Nanobody design against a Barstar family protein

Target, a Barstar family protein from Hymenobacter: MVVVIDARQITDHVSFHTVFAQAFGFPEFYGKNMEAWIDCMSYLDQSTARMTTVHCEAGSAVTLRLDYAADFLERLPMIFQDLIECSAFVNWRRAVNNMPGILILAYHN

Starting nanobody, numbered sequentially like the target: QVQLQESGGGLVQAGGSLRLSCAVSGITISNYLMYWYRQAPGKQRELVAIIITAGSTGYADSAKGRFTISRDNTKNTVYLQMDNLKPEDTAVYYCNALSLADNYWGQGTQVTVSS

Modelled complex:
Amino acid sequence: MVVVIDARQITDHVSFHTVFAQAFGFPEFYGKNMEAWIDCMSYLDQSTARMTTVHCEAGSAVTLRLDYAADFLERLPMIFQDLIECSAFVNWRRAVNNMPGILILAYHN
Amino acid sequence: QVQLQESGGGLVQAGGSLRLSCAVSGITISNYLMYWYRQAPGKQRELVAIIITAGSTGYADSAKGRFTISRDNTKNTVYLQMDNLKPEDTAVYYCNALSLADNYWGQGTQVTVSS
């Protein structure tokens, strides 16, 4: 499964969370912080957790394709770094629980 | 051993209030997605409220504006404050703790709202 993010729509922390909430269908109560983002993205293969409306099958992964990634990095290096670190943390949390990683980052310009 | 112990249910007249508690041992609730579910006789279990690890809360449409989920990490306890209760809120209420590795349920507490 591939989810495409047009990084030109990300201009600050608020728009980062809005873009991801729309792309993955985060719940209405989504707190717009990276801890909430980690919670939502950790359960992409578990629809019963009710953290997203976009799901992959158990044992599969979601490829997160970032379009205009070079532009994103240049404009918002700290938000880009947060995305990388928190994506790695999602996969690490799953690994320590003997679960396969769930996020694959792909950069596209 | 993990235990989720619900309490605070009972009989109340319509328009009244109850506060449910879910006392948890064997895990640290701040590391879990914490839910309240309910099940009326002959019906499917339905989500009522959630509090995520970061502390944000969410509610089913039937509960919005009337119910409040909260947690006390020092007491390792989750609460459901239920105000303006209606007969259709009559159900067994269950506490649920979910993480990547774990899915724990309590035994439930009965709430009965008389007209």

Every structure and outcome here comes from prediction, not measurement.

Q: Round 1 mutates the nanobody's leucine 33 to aspartate in CDR1 and leucine 100 to histidine in CDR3. How does it fare?

A: It ranks worse and is discarded. Both leucines lie against target Tyr43, with Leu33 also meeting Met51 and Leu100 reaching Arg94, Asn97 and Met99. The variant cannot be placed reliably, perhaps because polar groups replace useful hydrophobic surface.

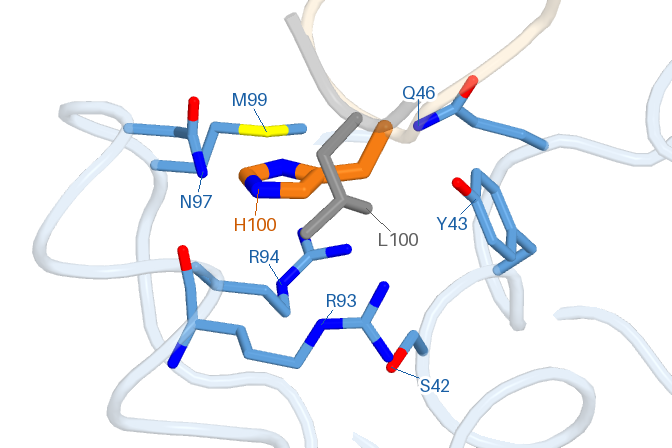
Leucine 100 to histidine near target Tyr43 and Asn97, overlaid on the parent pose, with the old side chain gray, the new orange and target residues blue. In every panel, a dashed line is a polar contact in that particular model; only those that persist from model to model count as bonds in the text.

Q: What follows from glycine 58 to lysine in CDR2 and serine 99 to aspartate in CDR3?

A: The pair underperforms in silico and is dropped. The original residues only graze target Phe29 and Tyr43, respectively. With the added charges no dependable pose emerges, so the cause is unclear.

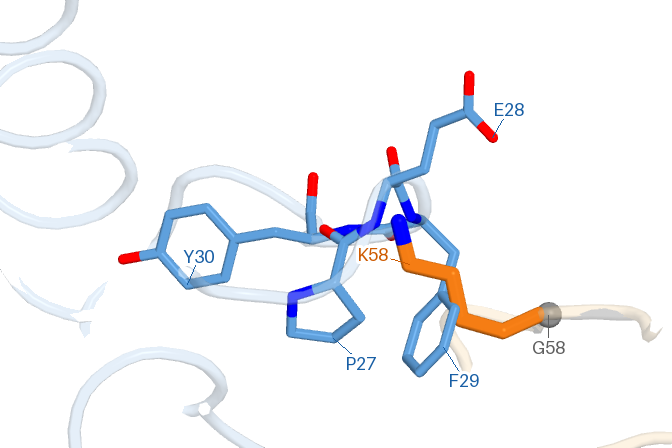
Glycine 58 to lysine near target Glu28 and Phe29, overlaid on the parent pose.

Q: How does isoleucine 52 to threonine, in CDR2, compare?

A: It ranks better and becomes the parent sequence. The smaller, more polar residue trades target Ala36 and Met51 for Phe29, while nanobody Thr53 loses its backbone hydrogen bond to target Asp39. These contacts do not readily explain the gain.

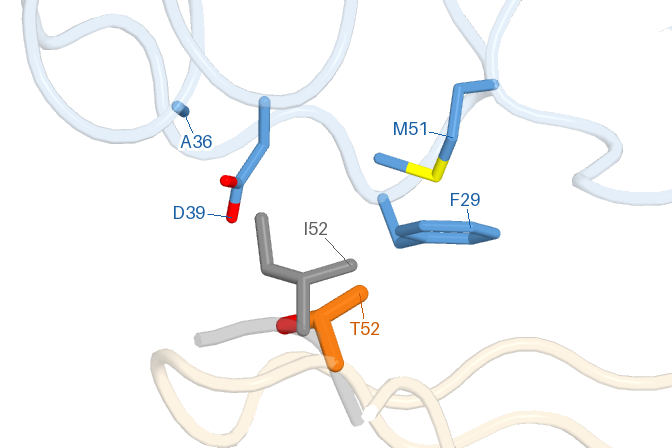
Isoleucine 52 to threonine, with target Phe29, Ala36, Asp39 and Met51.

Q: What about alanine 54 to serine in CDR2, with serine 99 to leucine?

A: The pair is predicted to improve binding greatly, and both mutations stay. Ser54 brushes target Glu35, where alanine had no consistent contact, and Leu99 skims target Tyr43, Arg93 and Asn97. Nearby, nanobody Leu98 gains target Tyr43, while Leu100 gains Asn97 and a backbone hydrogen bond to Gln46. CDR3 may be better seated, though neither mutation can be credited alone.

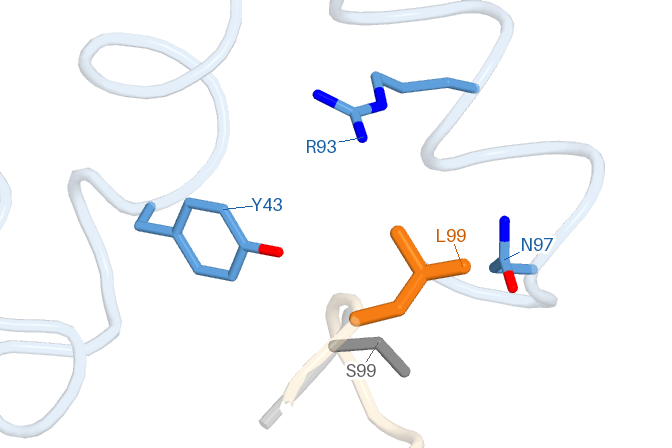
Serine 99 to leucine beside target Tyr43, Arg93 and Asn97.

Q: Round 5 combines leucine 33 to phenylalanine with serine 56 to methionine in CDR2. What happens?

A: It outperforms the parent sequence in silico and replaces it. Phe33 keeps target Tyr43 and Met51 and adds Asp39. Where serine only skirted target Phe29 and Gly31, the long, flexible Met56 lies across Phe29, Tyr30, Gly31, Ala36 and Asp39, plausibly burying more surface. Nanobody Thr52 shifts from target Phe29 to Met51 and takes over from Thr53 in hydrogen bonding to Asp39.

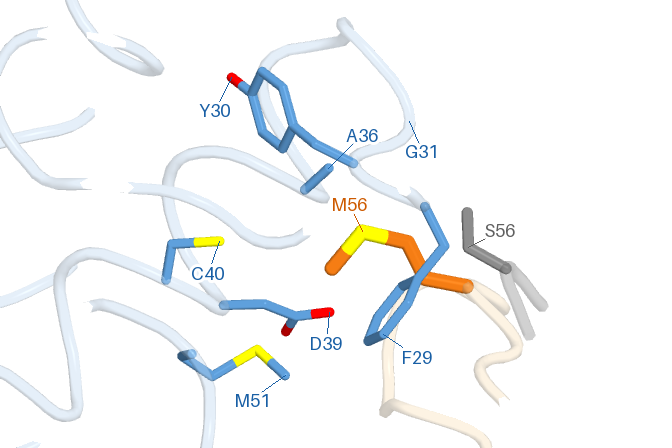
Serine 56 to methionine among target Phe29, Tyr30, Gly31, Ala36 and Asp39.

Q: Where does phenylalanine 33 to tryptophan rank?

A: Far worse, so Phe33 stays. No trustworthy pose is found. The double ring may be too bulky for the space among target Asp39, Tyr43 and Met51.

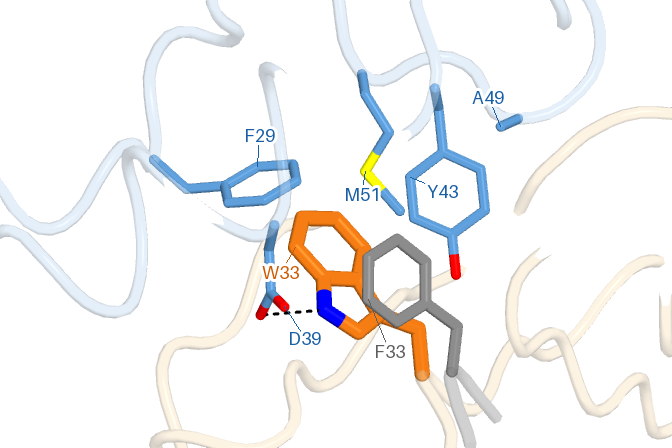
Phenylalanine 33 to tryptophan, with target Asp39, Tyr43 and Met51.

Q: What is the effect of threonine 57 to isoleucine, in CDR2?

A: It is predicted to improve binding and is carried forward. Both side chains are beta-branched and make only glancing contact with target Phe29, leaving the gain unexplained.

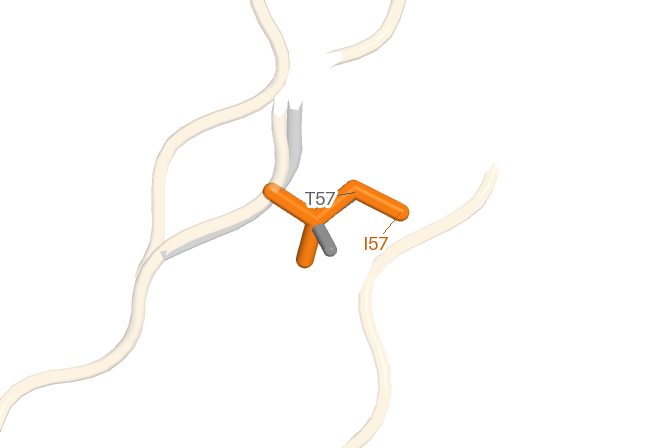
Threonine 57 to isoleucine, with no target residue close enough to draw.

Q: How do threonine 52 to tyrosine and serine 54 to glutamate fare together?

A: They rank far worse and are rejected. Tyr52 reaches target Phe29 and hydrogen bonds to the backbone of Ala49 and Arg50, but the bonds from Thr52 and Ser54 to target Asp39 disappear. Glu54 finds no stable contact, possibly repelled by the target's acidic Glu35 and Asp39. Nanobody Met56 also loses target Tyr30 and Gly31.

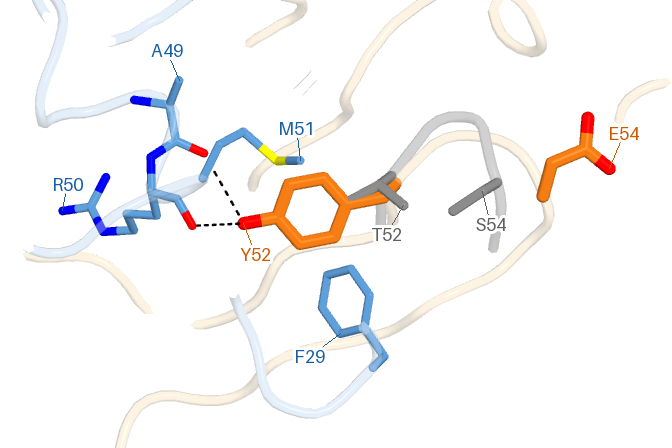
Threonine 52 to tyrosine and serine 54 to glutamate, with target Phe29, Ala49, Arg50 and Met51 and the parent overlaid on the new pose.

Q: And threonine 52 to asparagine with methionine 56 to leucine?

A: This pair is predicted to impair binding severely and is not kept. Its pose is uncertain. Asparagine may miss threonine's bond to target Asp39, or branched leucine may fit poorly where methionine extends along target Phe29 to Gly31.

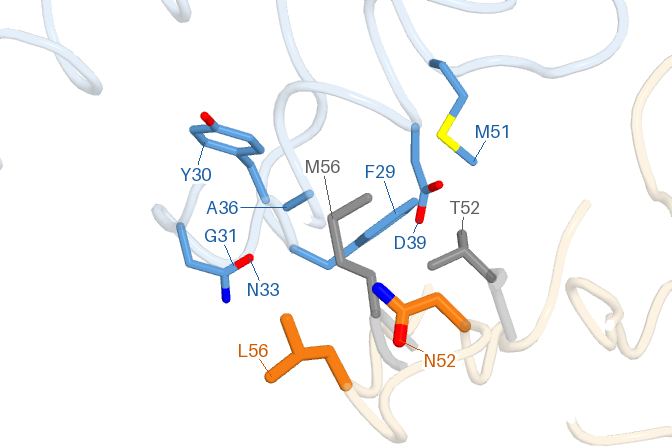
Methionine 56 to leucine and threonine 52 to asparagine, near target Phe29, Tyr30 and Asp39.

Q: Round 10 makes serine 54 to alanine and methionine 56 to serine. What results?

A: The variant underperforms in silico, leaving the parent sequence in place. Ala54 touches target Glu35 and Ala36 and keeps the backbone hydrogen bond to Asp39, but has no hydroxyl for the side-chain bond. Ser56 retains only target Phe29. Either loss could matter.

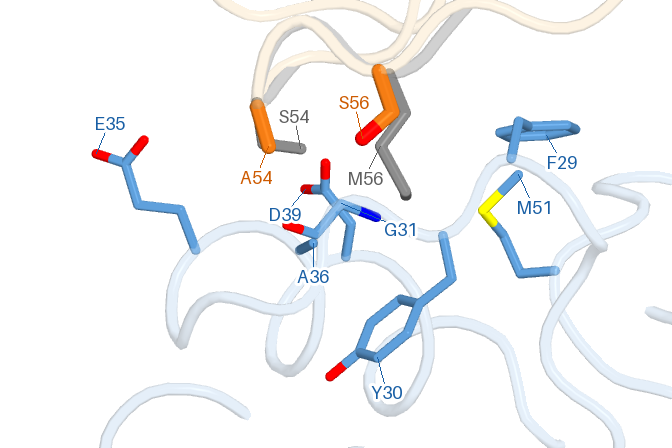
Methionine 56 to serine and serine 54 to alanine, near target Phe29, Glu35 and Asp39.

Q: How does methionine 56 to valine do alongside glycine 58 to phenylalanine?

A: It ranks far worse and is set aside, with no convincing pose. Valine may lack methionine's reach, or the new ring may crowd target Phe29.

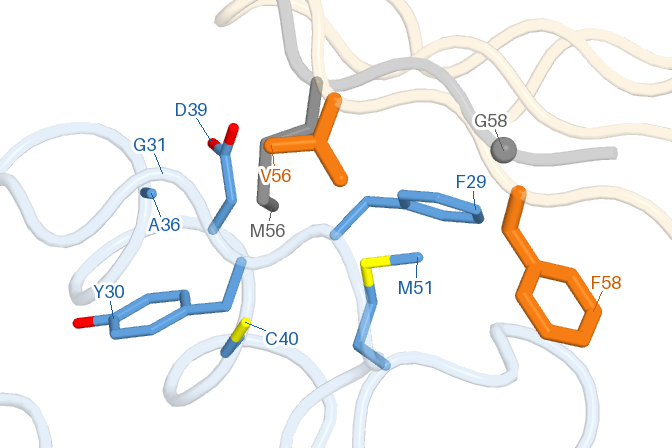
Methionine 56 to valine and glycine 58 to phenylalanine, near target Phe29, Tyr30 and Gly31.

Q: What does phenylalanine 33 to tyrosine do?

A: It is predicted to impair binding sharply, so phenylalanine remains. Tyr33 keeps the ring's contacts and adds hydrogen bonds to target Asp39, as does nanobody Thr53. The contacts therefore do not account for the drop, though burying a hydroxyl may cost more than its bonds return.

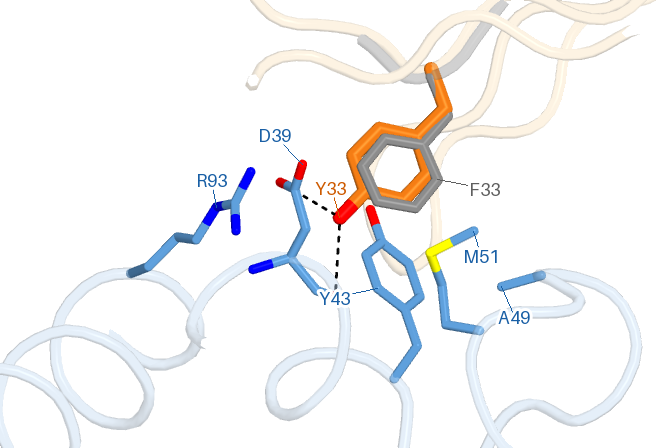
Phenylalanine 33 to tyrosine, with target Asp39, Tyr43 and Met51.

Q: What happens with methionine 56 to serine on its own?

A: It ranks worse, and Met56 is retained. Serine touches target Phe29 but gives up Tyr30, Gly31, Ala36 and Asp39, suggesting that methionine's reach matters in its own right.

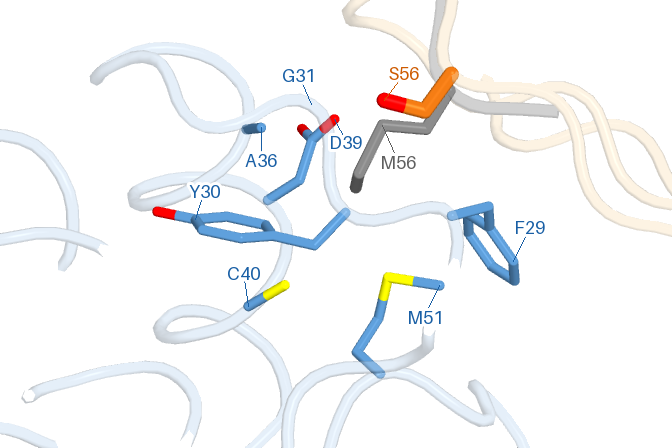
Methionine 56 to serine, with target Phe29, Tyr30, Gly31, Ala36 and Asp39.

Q: How do serine 54 to glutamine and leucine 99 to tyrosine compare?

A: They underperform badly in silico and are dropped. Gln54 still hydrogen bonds to target Asp39, but its backbone bond goes, as does the bond from nanobody Thr52. Tyr99 settles against target Arg93. The longer glutamine may displace CDR2, although tyrosine could share the blame.

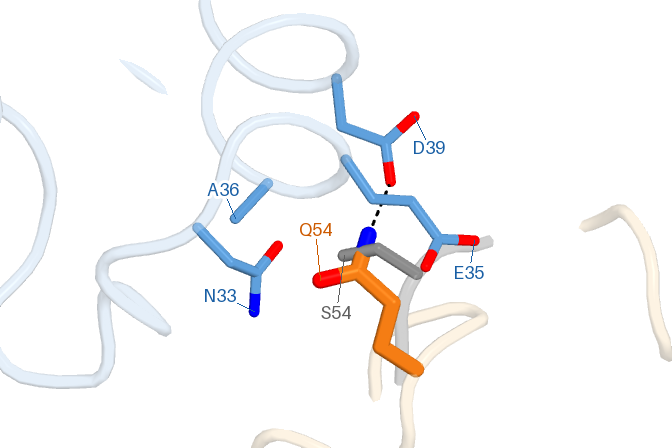
Serine 54 to glutamine beside target Glu35, Ala36 and Asp39.

Q: What comes of glycine 58 to proline?

A: It ranks far worse and is rejected, with no reliable placement on the target. Glycine hardly meets target Phe29, so proline's rigid ring may instead distort the backbone of CDR2.

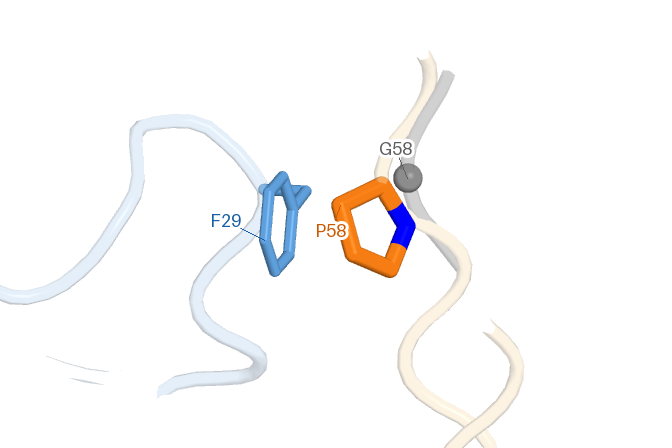
Glycine 58 to proline near target Phe29.

Q: How does phenylalanine 33 to leucine fare?

A: The mutation is predicted to impair binding and is not adopted. Leucine keeps target Tyr43 but loses Asp39 and Met51. Nanobody Met56 also loses target Asp39, although Thr53 regains a hydrogen bond to it. Leucine seems to underfill the site.

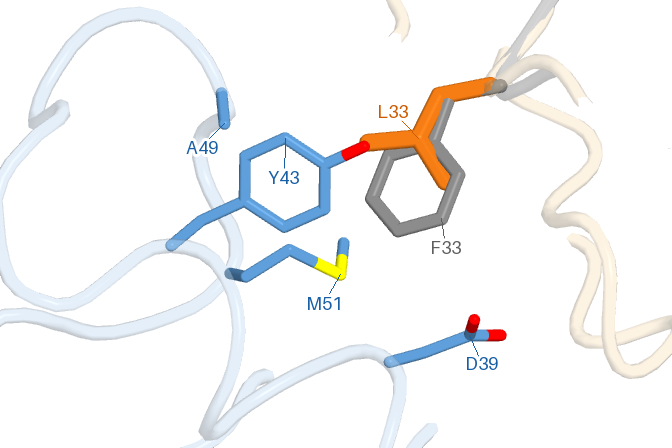
Phenylalanine 33 to leucine, with target Asp39, Tyr43 and Met51.

The best design, from round 7, ranks far better than the start and has a confidently predicted interface. It carries Phe33, Thr52, Ser54, Met56, Ile57 and Leu99: QVQLQESGGGLVQAGGSLRLSCAVSGITISNYFMYWYRQAPGKQRELVAIITTSGMIGYADSAKGRFTISRDNTKNTVYLQMDNLKPEDTAVYYCNALLLADNYWGQGTQVTVSS

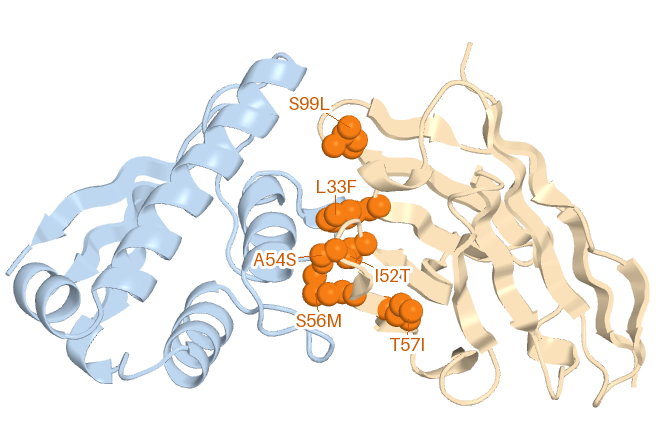
The whole final complex, with the target pale blue, the nanobody pale orange and side chains that differ from the start as orange spheres.

The predictions favor phenylalanine at nanobody position 33, against target Asp39, Tyr43 and Met51, over smaller, larger or more polar alternatives. They favor small hydroxyl side chains at 52 and 54 to hydrogen bond with target Asp39, and a long, unbranched methionine at 56 along the target's Phe29 to Gly31 loop. Ile57 and Gly58 are preferred despite little contact, while Leu99 succeeds only as part of a pair.

Nanobody Leu98 and Leu100 supply hydrophobic contact around target Tyr43. Other modelled contacts are never varied: nanobody Tyr35 with target Ala49, Tyr37 and Leu47 with Arg50, Ile50 with Phe29, and the salt bridge from Lys64 to Glu28.

The predictions argue against proline at 58 and against shortening Met56. More tentatively, since the evidence comes from paired mutations, they disfavor bulkier residues at 52, 54 and 58, and added negative charge near the target's Glu35 and Asp39.